Shaping an antibody against a carrier domain

An arginine on a loop of the target lies where the two chains of this antibody meet, contacted through both its side chain and its backbone. The target is a carrier domain-containing protein from Candidatus Chisholmbacteria, possibly just one domain of it, and the binder is an antibody Fv. None of these designs was made or tested, so all structures and binding outcomes are predictions.

Target sequence: MNPADNQGNQLNQELKIKSILSDHLGIAVQDLTPNADLREDLNAEELEIADLLMKLEKELAIRISREDAKRIKTVGDILEYFQD

Starting design: VH: DVQLQESGPSLVKPSQTLSLTCSVTGDSDSGYGWSWIRKFPGNRLEYMGYVFYSGFTAYNPSLKSRISITRDTSKNQYYLDLNSVTTEDTATYYCANYYLDYWGQGTLVTVSA VL: DIVLTQSPATLSVTPGNSVSLSCRASQSIKKNLHWYQQKSHESPRLLIKYADELESGIPSRFRGRGRGTRFRLSINSVETEDFGMYFCQQEKVIQMTFGGGTKLEIK

Backbone model:
Amino acid sequence: MNPADNQGNQLNQELKIKSILSDHLGIAVQDLTPNADLREDLNAEELEIADLLMKLEKELAIRISREDAKRIKTVGDILEYFQD
Amino acid sequence: DVQLQESGPSLVKPSQTLSLTCSVTGDSDSGYGWSWIRKFPGNRLEYMGYVFYSGFTAYNPSLKSRISITRDTSKNQYYLDLNSVTTEDTATYYCANYYLDYWGQGTLVTVSA
Amino acid sequence: DIVLTQSPATLSVTPGNSVSLSCRASQSIKKNLHWYQQKSHESPRLLIKYADELESGIPSRFRGRGRGTRFRLSINSVETEDFGMYFCQQEKVIQMTFGGGTKLEIK
């Protein structure tokens, strides 16, 4: 596998995830930095976060376990979870 | 604890719509989504899809054109509609929570002329 | 589709003896595999989550292990209440799938 192809796929997925977050939360993509806390920095409520995670699951075809959902706190956590 | 109960017809004719209800009771920490699963004769299990509290859905691609899962949160009821059934849709139908750790008792639906 | 292959299809055991059931995935699912028991005329019951985590209320004679593509469920000293069907299920991807099942029956 070409490393450049793998890096391009990760960047495309990151942009896709950030687009979904931006549309759902009403936050500009530029403000979706890895350290941005969904609750404290982006002011998302628990049900809103749950709904966001369900949208991500469907779009990316990957399940998020109950325990993993509890551990997701930041934008970076979301991006890392969907990496293989 | 949460309790789930399936209800609906036990016999449906080919080409008709199979419609089932899942009634949910009890206080729940089990999440905000509810699933449908079916077990065919011969013990094969198939995940059908879910509906989330907000109305968001995801379906098994094999059923996408025929399946609809909806909810009425005021009644704590969740519904399965499966269109254009054939005898191959004969199965025991279960509702469950999103994480599949709470299941209803199941209801056998036979599709026969 | 991620295919789960369970073996053996049927396992006959005398109560008191131990058994091991196999589940193989067609591709890596890491530890995203769950085990269910289904007794006659009952709904499936979650036994093991994430390959090796025992569900609350399940007897400690049940043990799961594995990762990647190869998983096993062990039952130490089988009791008469343990007879029935056992299914594995993957939760790696949104299109979740079940194995074909192993029937545990009295010898």

HC and LC mark the binder's heavy and light chains, and numbering runs sequentially along each chain. Each step alters the best design so far, called the incumbent.

Does HC Tyr53Phe + LC Val93Leu + LC Ile94Thr make a better or a worse binder? HC Tyr53, in CDR-H2, rests on target Leu47. In CDR-L3, LC Val93 grazes target Ala61, Ile62 and Arg63, while LC Ile94 lies against target Glu57, Lys58 and Ala61. The variant is predicted to be comparable, so the starting design stays. The new HC Phe53 and LC Leu93 touch what their predecessors did. LC Thr94 keeps a backbone hydrogen bond to target Ala61 and trades Lys58 for Ile62 and Arg63, perhaps an even exchange.

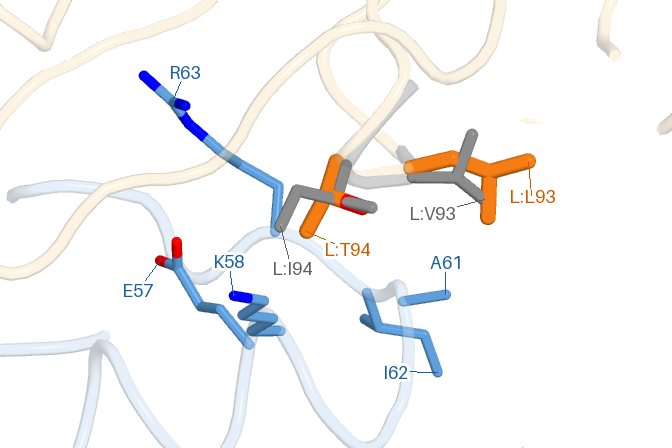
LC Ile94Thr + LC Val93Leu beside target Glu57, Lys58 and Ala61 to Arg63, with old side chains gray, new ones orange and target residues blue. The close-ups each come from a single predicted structure, whose polar contacts are dashed; the text counts only contacts that most of the models share.

Does binding rise after HC Phe56Leu, which replaces a CDR-H2 ring lying across target Met54, Lys55 and Lys58? Yes, predicted binding rises, and the change is kept. Leucine reaches the same residues. Elsewhere, LC Lys30 gains a salt bridge to target Asp84, and LC Ile94 leaves target Glu57. A smaller hydrophobic group may fit this helix more comfortably, though the local contacts do not settle the reason.

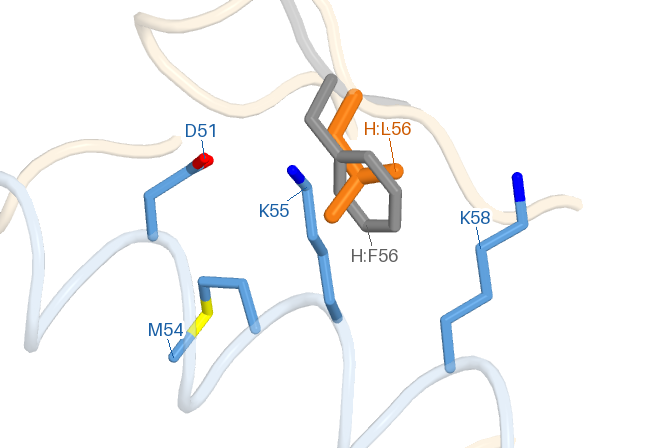
HC Phe56Leu with target Asp51, Met54, Lys55 and Lys58.

Does HC Asp101Trp + LC Ile94Met give better affinity than the incumbent has? HC Asp101, in CDR-H3, forms a salt bridge with target Arg66, and LC Ile94 touches target Lys58 and Ala61. No, the computed affinity is poorer. Tryptophan leans on target Arg66 but cannot pair with its charge, while methionine adds contact with target Glu57 and Arg63. The lost salt bridge is a plausible cause, but the effects of the two changes cannot be separated.

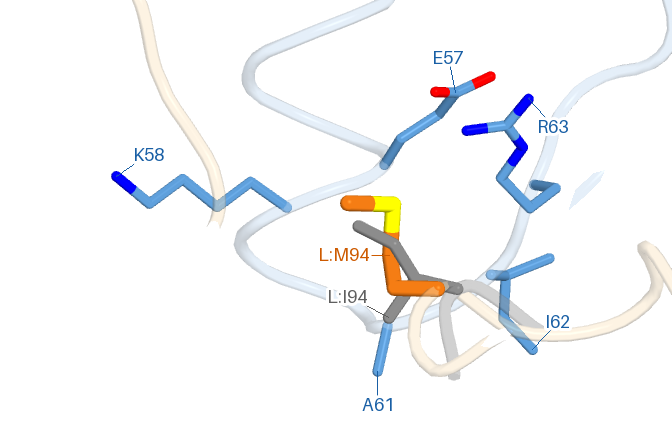
LC Ile94Met with target Glu57, Lys58 and Ala61 to Arg63.

Is HC Tyr32Asn, which removes a CDR-H1 ring resting on target Leu47 and Ala50, better, worse or the same for binding? The same, by prediction, and the incumbent stays. Asparagine only brushes those residues, and HC Leu56 loses contact with target Lys58. The ring's packing apparently contributes little in this design.

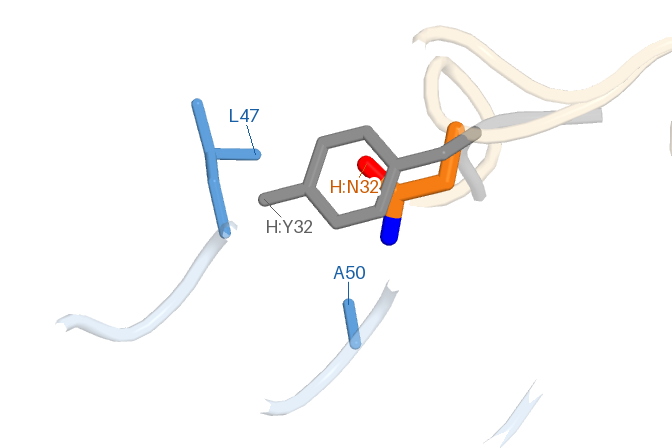
HC Tyr32Asn with target Leu47 and Ala50.

What does HC Ala58Asp + LC Val93Leu + LC Ile94Thr do to binding? HC Ala58, in CDR-H2, has no lasting target contact, LC Val93 skims target Ala61 to Arg63, and LC Ile94 meets target Lys58 and Ala61. The step improves predicted binding, and all three changes carry forward. HC Asp58 now lies against target Lys58, which HC Leu56 releases. LC Leu93 still only skims the loop, while LC Thr94 contacts target Glu57, Ala61, Ile62 and Arg63. An acid near a lysine may be favorable even without a salt bridge, but no variant tests it alone, so the credit belongs to the set.

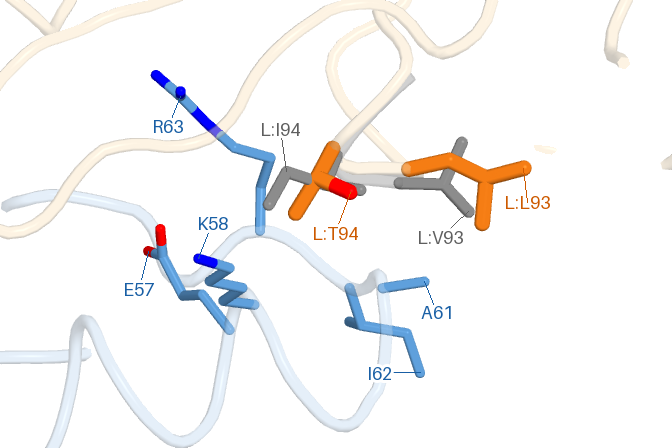
LC Ile94Thr + LC Val93Leu with target Glu57, Lys58 and Ala61 to Arg63.

Could LC Lys92Tyr tighten the hold? This CDR-L3 lysine forms a salt bridge with target Asp84, and its backbone hydrogen bonds to that of target Arg63. No, the modelled hold is looser. Tyrosine keeps the backbone bond and meets target Ile62, but the bridge is gone. A neutral, rigid ring may suit this spot less well than a flexible, positive side chain.

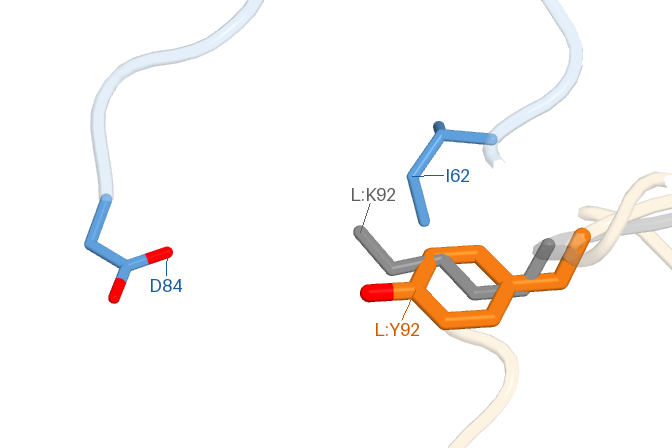
LC Lys92Tyr with target Ile62 and Asp84.

Is the binder better or worse after HC Asp101Glu, which lengthens the acid paired with target Arg66? Neither, as predicted binding stays comparable, and the change is not kept. Glutamate makes the same salt bridge, probably because the flexible arginine can accommodate either length.

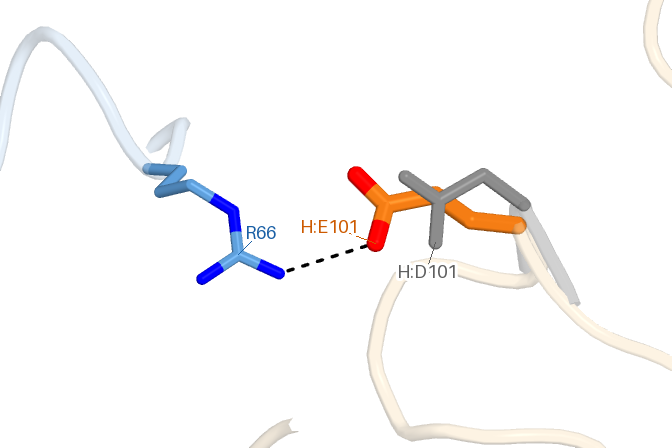
HC Asp101Glu with target Arg66.

Does binding rise with LC Glu91Ser, at a CDR-L3 residue that lies against target Arg63 and forms a salt bridge with it? No, computed binding stays flat, and glutamate remains. Serine scarcely reaches the arginine, LC Thr94 also loses contact with it, and LC Lys49 comes near the like charge of target Arg66. The contacts do not explain why this costs so little.

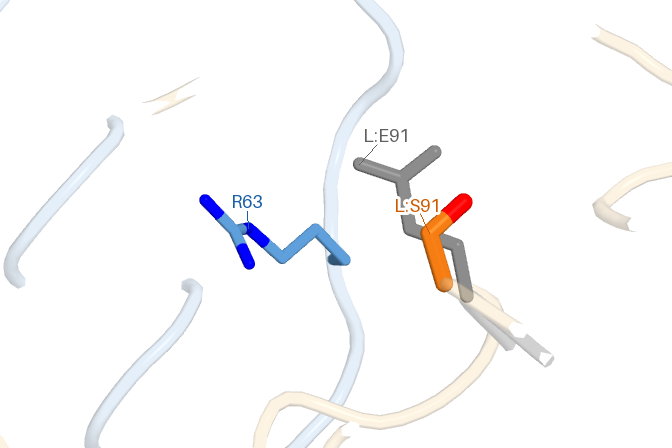
LC Glu91Ser with target Arg63.

Does HC Asp101Glu + LC Glu91Ser give better affinity, altering the salt bridge partners of target Arg66 and Arg63 together? No, the expected affinity is about equal, and the incumbent stands. HC Glu101 keeps its bridge, while LC Ser91 makes only glancing contact with target Arg63. The pair behaves as each change does alone.

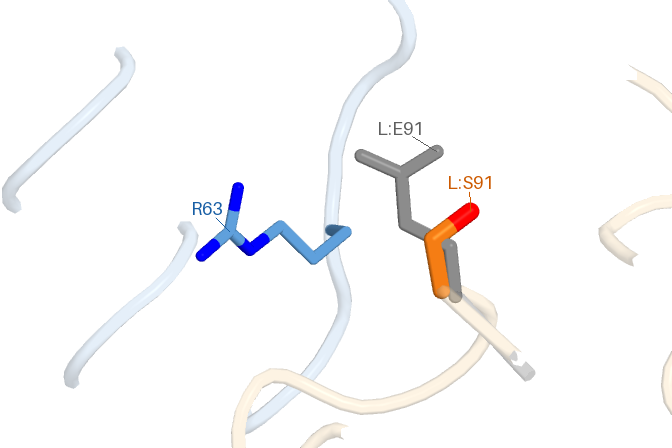
LC Glu91Ser, from the paired changes, with target Arg63.

Is HC Tyr98Trp better, worse or the same as the incumbent? This CDR-H3 tyrosine sits against target Met54 and Arg63 and hydrogen bonds to target Glu57 and Arg63. Far worse, the prediction says. Tryptophan presses on all of these and keeps a backbone hydrogen bond to target Arg63, but the side-chain hydrogen bonds vanish. The site probably needs tyrosine's hydroxyl, and the larger ring may also fit poorly.

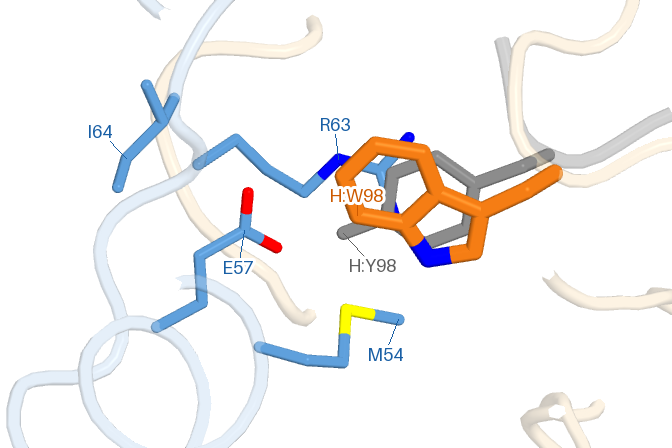
HC Tyr98Trp with target Met54, Glu57, Arg63 and Ile64.

How does binding respond to HC Ser54Ile, at a CDR-H2 serine that hydrogen bonds to target Asp51? The change impairs predicted binding. Isoleucine touches the aspartate but offers it no side-chain hydrogen bond. Covering a charged group with hydrocarbon while removing its polar partner is likely to be costly.

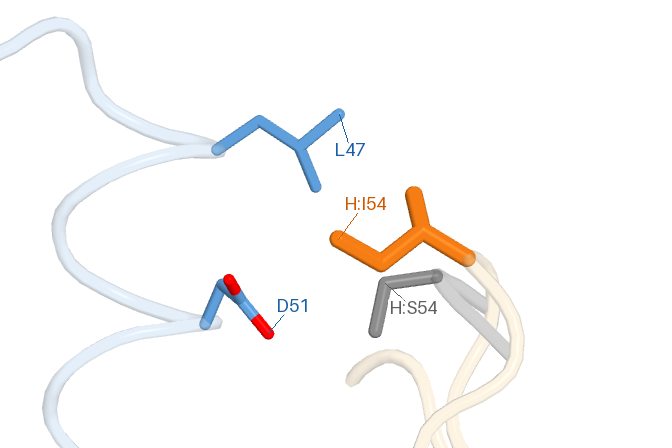
HC Ser54Ile with target Leu47 and Asp51.

Could HC Tyr99Leu, replacing a CDR-H3 ring that lies along target Ser65 and Arg66, give a tighter hold? No, the computed hold is looser. Leucine stays against target Arg66 but no longer reaches Ser65. A broad aromatic face may cover this stretch better, and such rings often pair well with arginine.

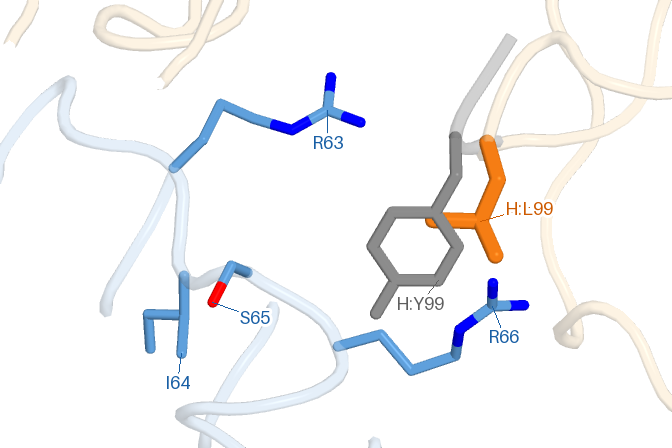
HC Tyr99Leu with target Arg63, Ile64, Ser65 and Arg66.

Does LC Lys92Arg make a better or a worse binder, given the lysine's salt bridge to target Asp84 and backbone bond to target Arg63? Neither, since it is predicted to be comparable, and lysine stays. Arginine keeps the backbone bond but loses the bridge. That bridge therefore seems dispensable, and tyrosine's earlier setback more likely reflects its shape or lack of charge.

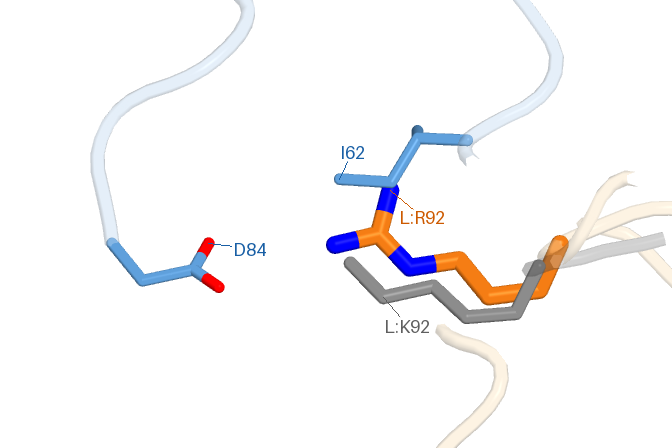
LC Lys92Arg with target Ile62 and Asp84.

Does binding rise after HC Phe52Ser + HC Tyr53Phe? In CDR-H2, HC Phe52 covers target Ala50, Asp51 and Met54, and HC Tyr53 touches target Leu47. Yes, modelled binding rises, and this becomes the incumbent. HC Ser52 retains contact with target Met54, while HC Phe53 spreads over target Leu47, Asp51 and Met54. HC Tyr32 also reaches that methionine, although LC Lys49 draws near the like-charged target Arg66. The small serine may let neighboring rings settle onto the helix, but neither change is tested alone.

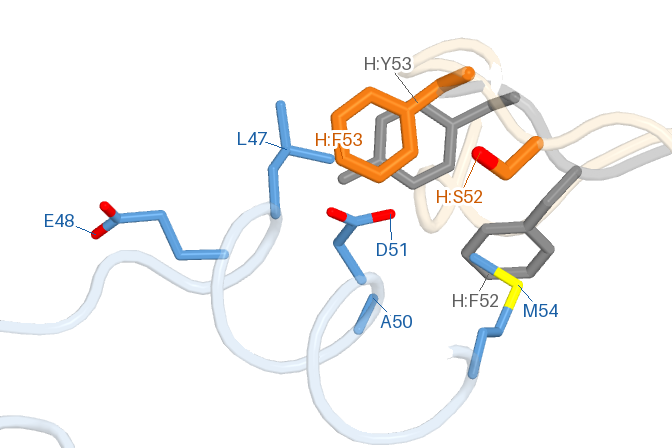
HC Tyr53Phe + HC Phe52Ser with target Leu47, Glu48, Ala50, Asp51 and Met54.

Does HC Gly31Leu + LC Met96Val give better affinity? HC Gly31, in CDR-H1, just brushes target Leu47 and Met54, and LC Met96, in CDR-L3, rests against target Arg63. No, predicted affinity is poorer. Leucine finds no stable contact, and valine hardly reaches the arginine. HC Phe53 slips off target Asp51 and Met54, although HC Ser52 gains a hydrogen bond to target Asp51, HC Tyr98 gains packing against target Glu57, and LC Lys49 leaves target Arg66. Lost packing on either chain could be responsible.

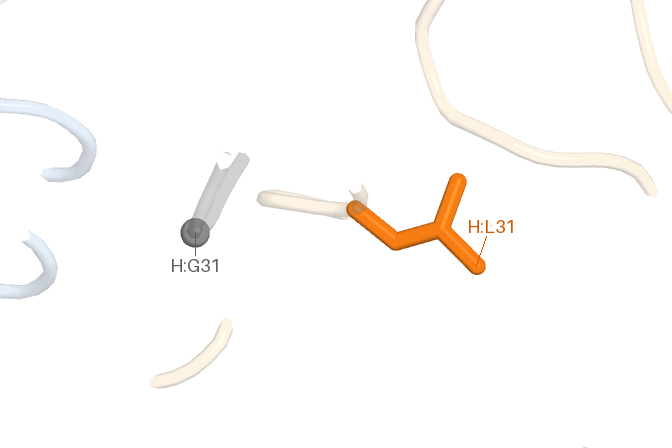
HC Gly31Leu, with the old binder laid onto the new pose and no target residue close enough to draw.

Is HC Gly31Leu + HC Gly33Ser + LC Lys92Tyr better, worse or the same? HC Gly31 grazes target Leu47 and Met54, nearby HC Gly33 has no lasting contact, and LC Lys92 bonds to the backbone of target Arg63. Worse, by prediction. Leucine again finds no partner, serine meets target Met54, and tyrosine touches target Ile62 while keeping the backbone bond. HC Ser52 gains a hydrogen bond to target Asp51, but HC Tyr32 shifts from target Ala50 and Met54 to Leu47, and HC Phe53 also leaves the methionine. LC Lys92Tyr is unfavorable alone in an earlier step, so the glycine replacements need not be to blame.

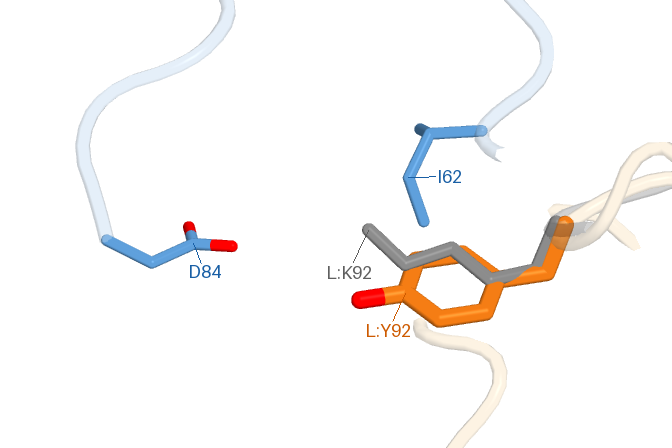
LC Lys92Tyr with target Ile62 and Asp84.

What does HC Asp101Glu do to binding in the present incumbent, where the aspartate still pairs with target Arg66? It has no appreciable predicted effect and is not kept. The salt bridge persists, and LC Lys49 is no longer close to that arginine. Again, either acid seems to serve.

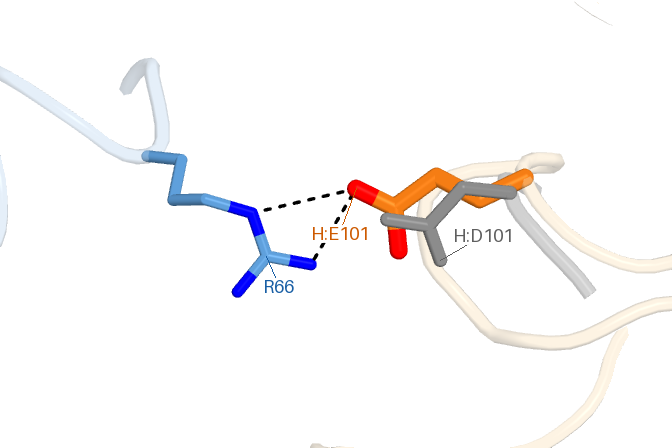
HC Asp101Glu with target Arg66.

The best design overall carries HC Phe52Ser + HC Tyr53Phe + HC Phe56Leu + HC Ala58Asp + LC Val93Leu + LC Ile94Thr. It is predicted to bind far better than the start, with moderate confidence in the modelled interface.

Final design: VH: DVQLQESGPSLVKPSQTLSLTCSVTGDSDSGYGWSWIRKFPGNRLEYMGYVSFSGLTDYNPSLKSRISITRDTSKNQYYLDLNSVTTEDTATYYCANYYLDYWGQGTLVTVSA VL: DIVLTQSPATLSVTPGNSVSLSCRASQSIKKNLHWYQQKSHESPRLLIKYADELESGIPSRFRGRGRGTRFRLSINSVETEDFGMYFCQQEKLTQMTFGGGTKLEIK

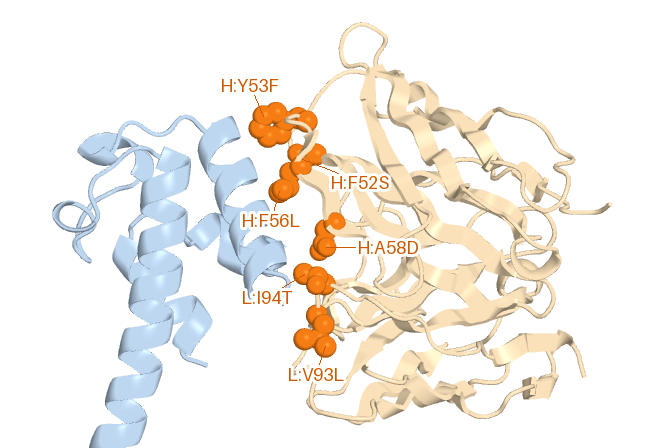
The whole final complex, with the target pale blue, the binder pale orange and side chains that differ from the start as orange spheres.

What does this target want from a binder? At the center, the predictions strongly favor tyrosine over tryptophan at HC 98, with its ring against target Met54 and Arg63 and its hydroxyl bonded to target Glu57. Beside it, LC 92 and LC 94 hold the target's loop through backbone hydrogen bonds. Lysine or arginine suits LC 92, while the acid at LC 91 appears optional.

Along the target helix bearing Met54, the predictions favor a small hydrogen bond donor at HC 54 and leucine over phenylalanine at HC 56. Serine at HC 52 with phenylalanine at HC 53 is favored as a pair, and HC Asp58, LC Leu93 and LC Thr94 as a set. Around target Arg66, they favor an aromatic ring at HC 99 and either acid at HC 101.

The predictions argue against trading hydrogen bonds for bulk at HC 54 or HC 98, and against leucine at HC 99 or tyrosine at LC 92. Leucine at HC 31, valine at LC 96 and tryptophan at HC 101 also merit caution, though each is seen only alongside other changes.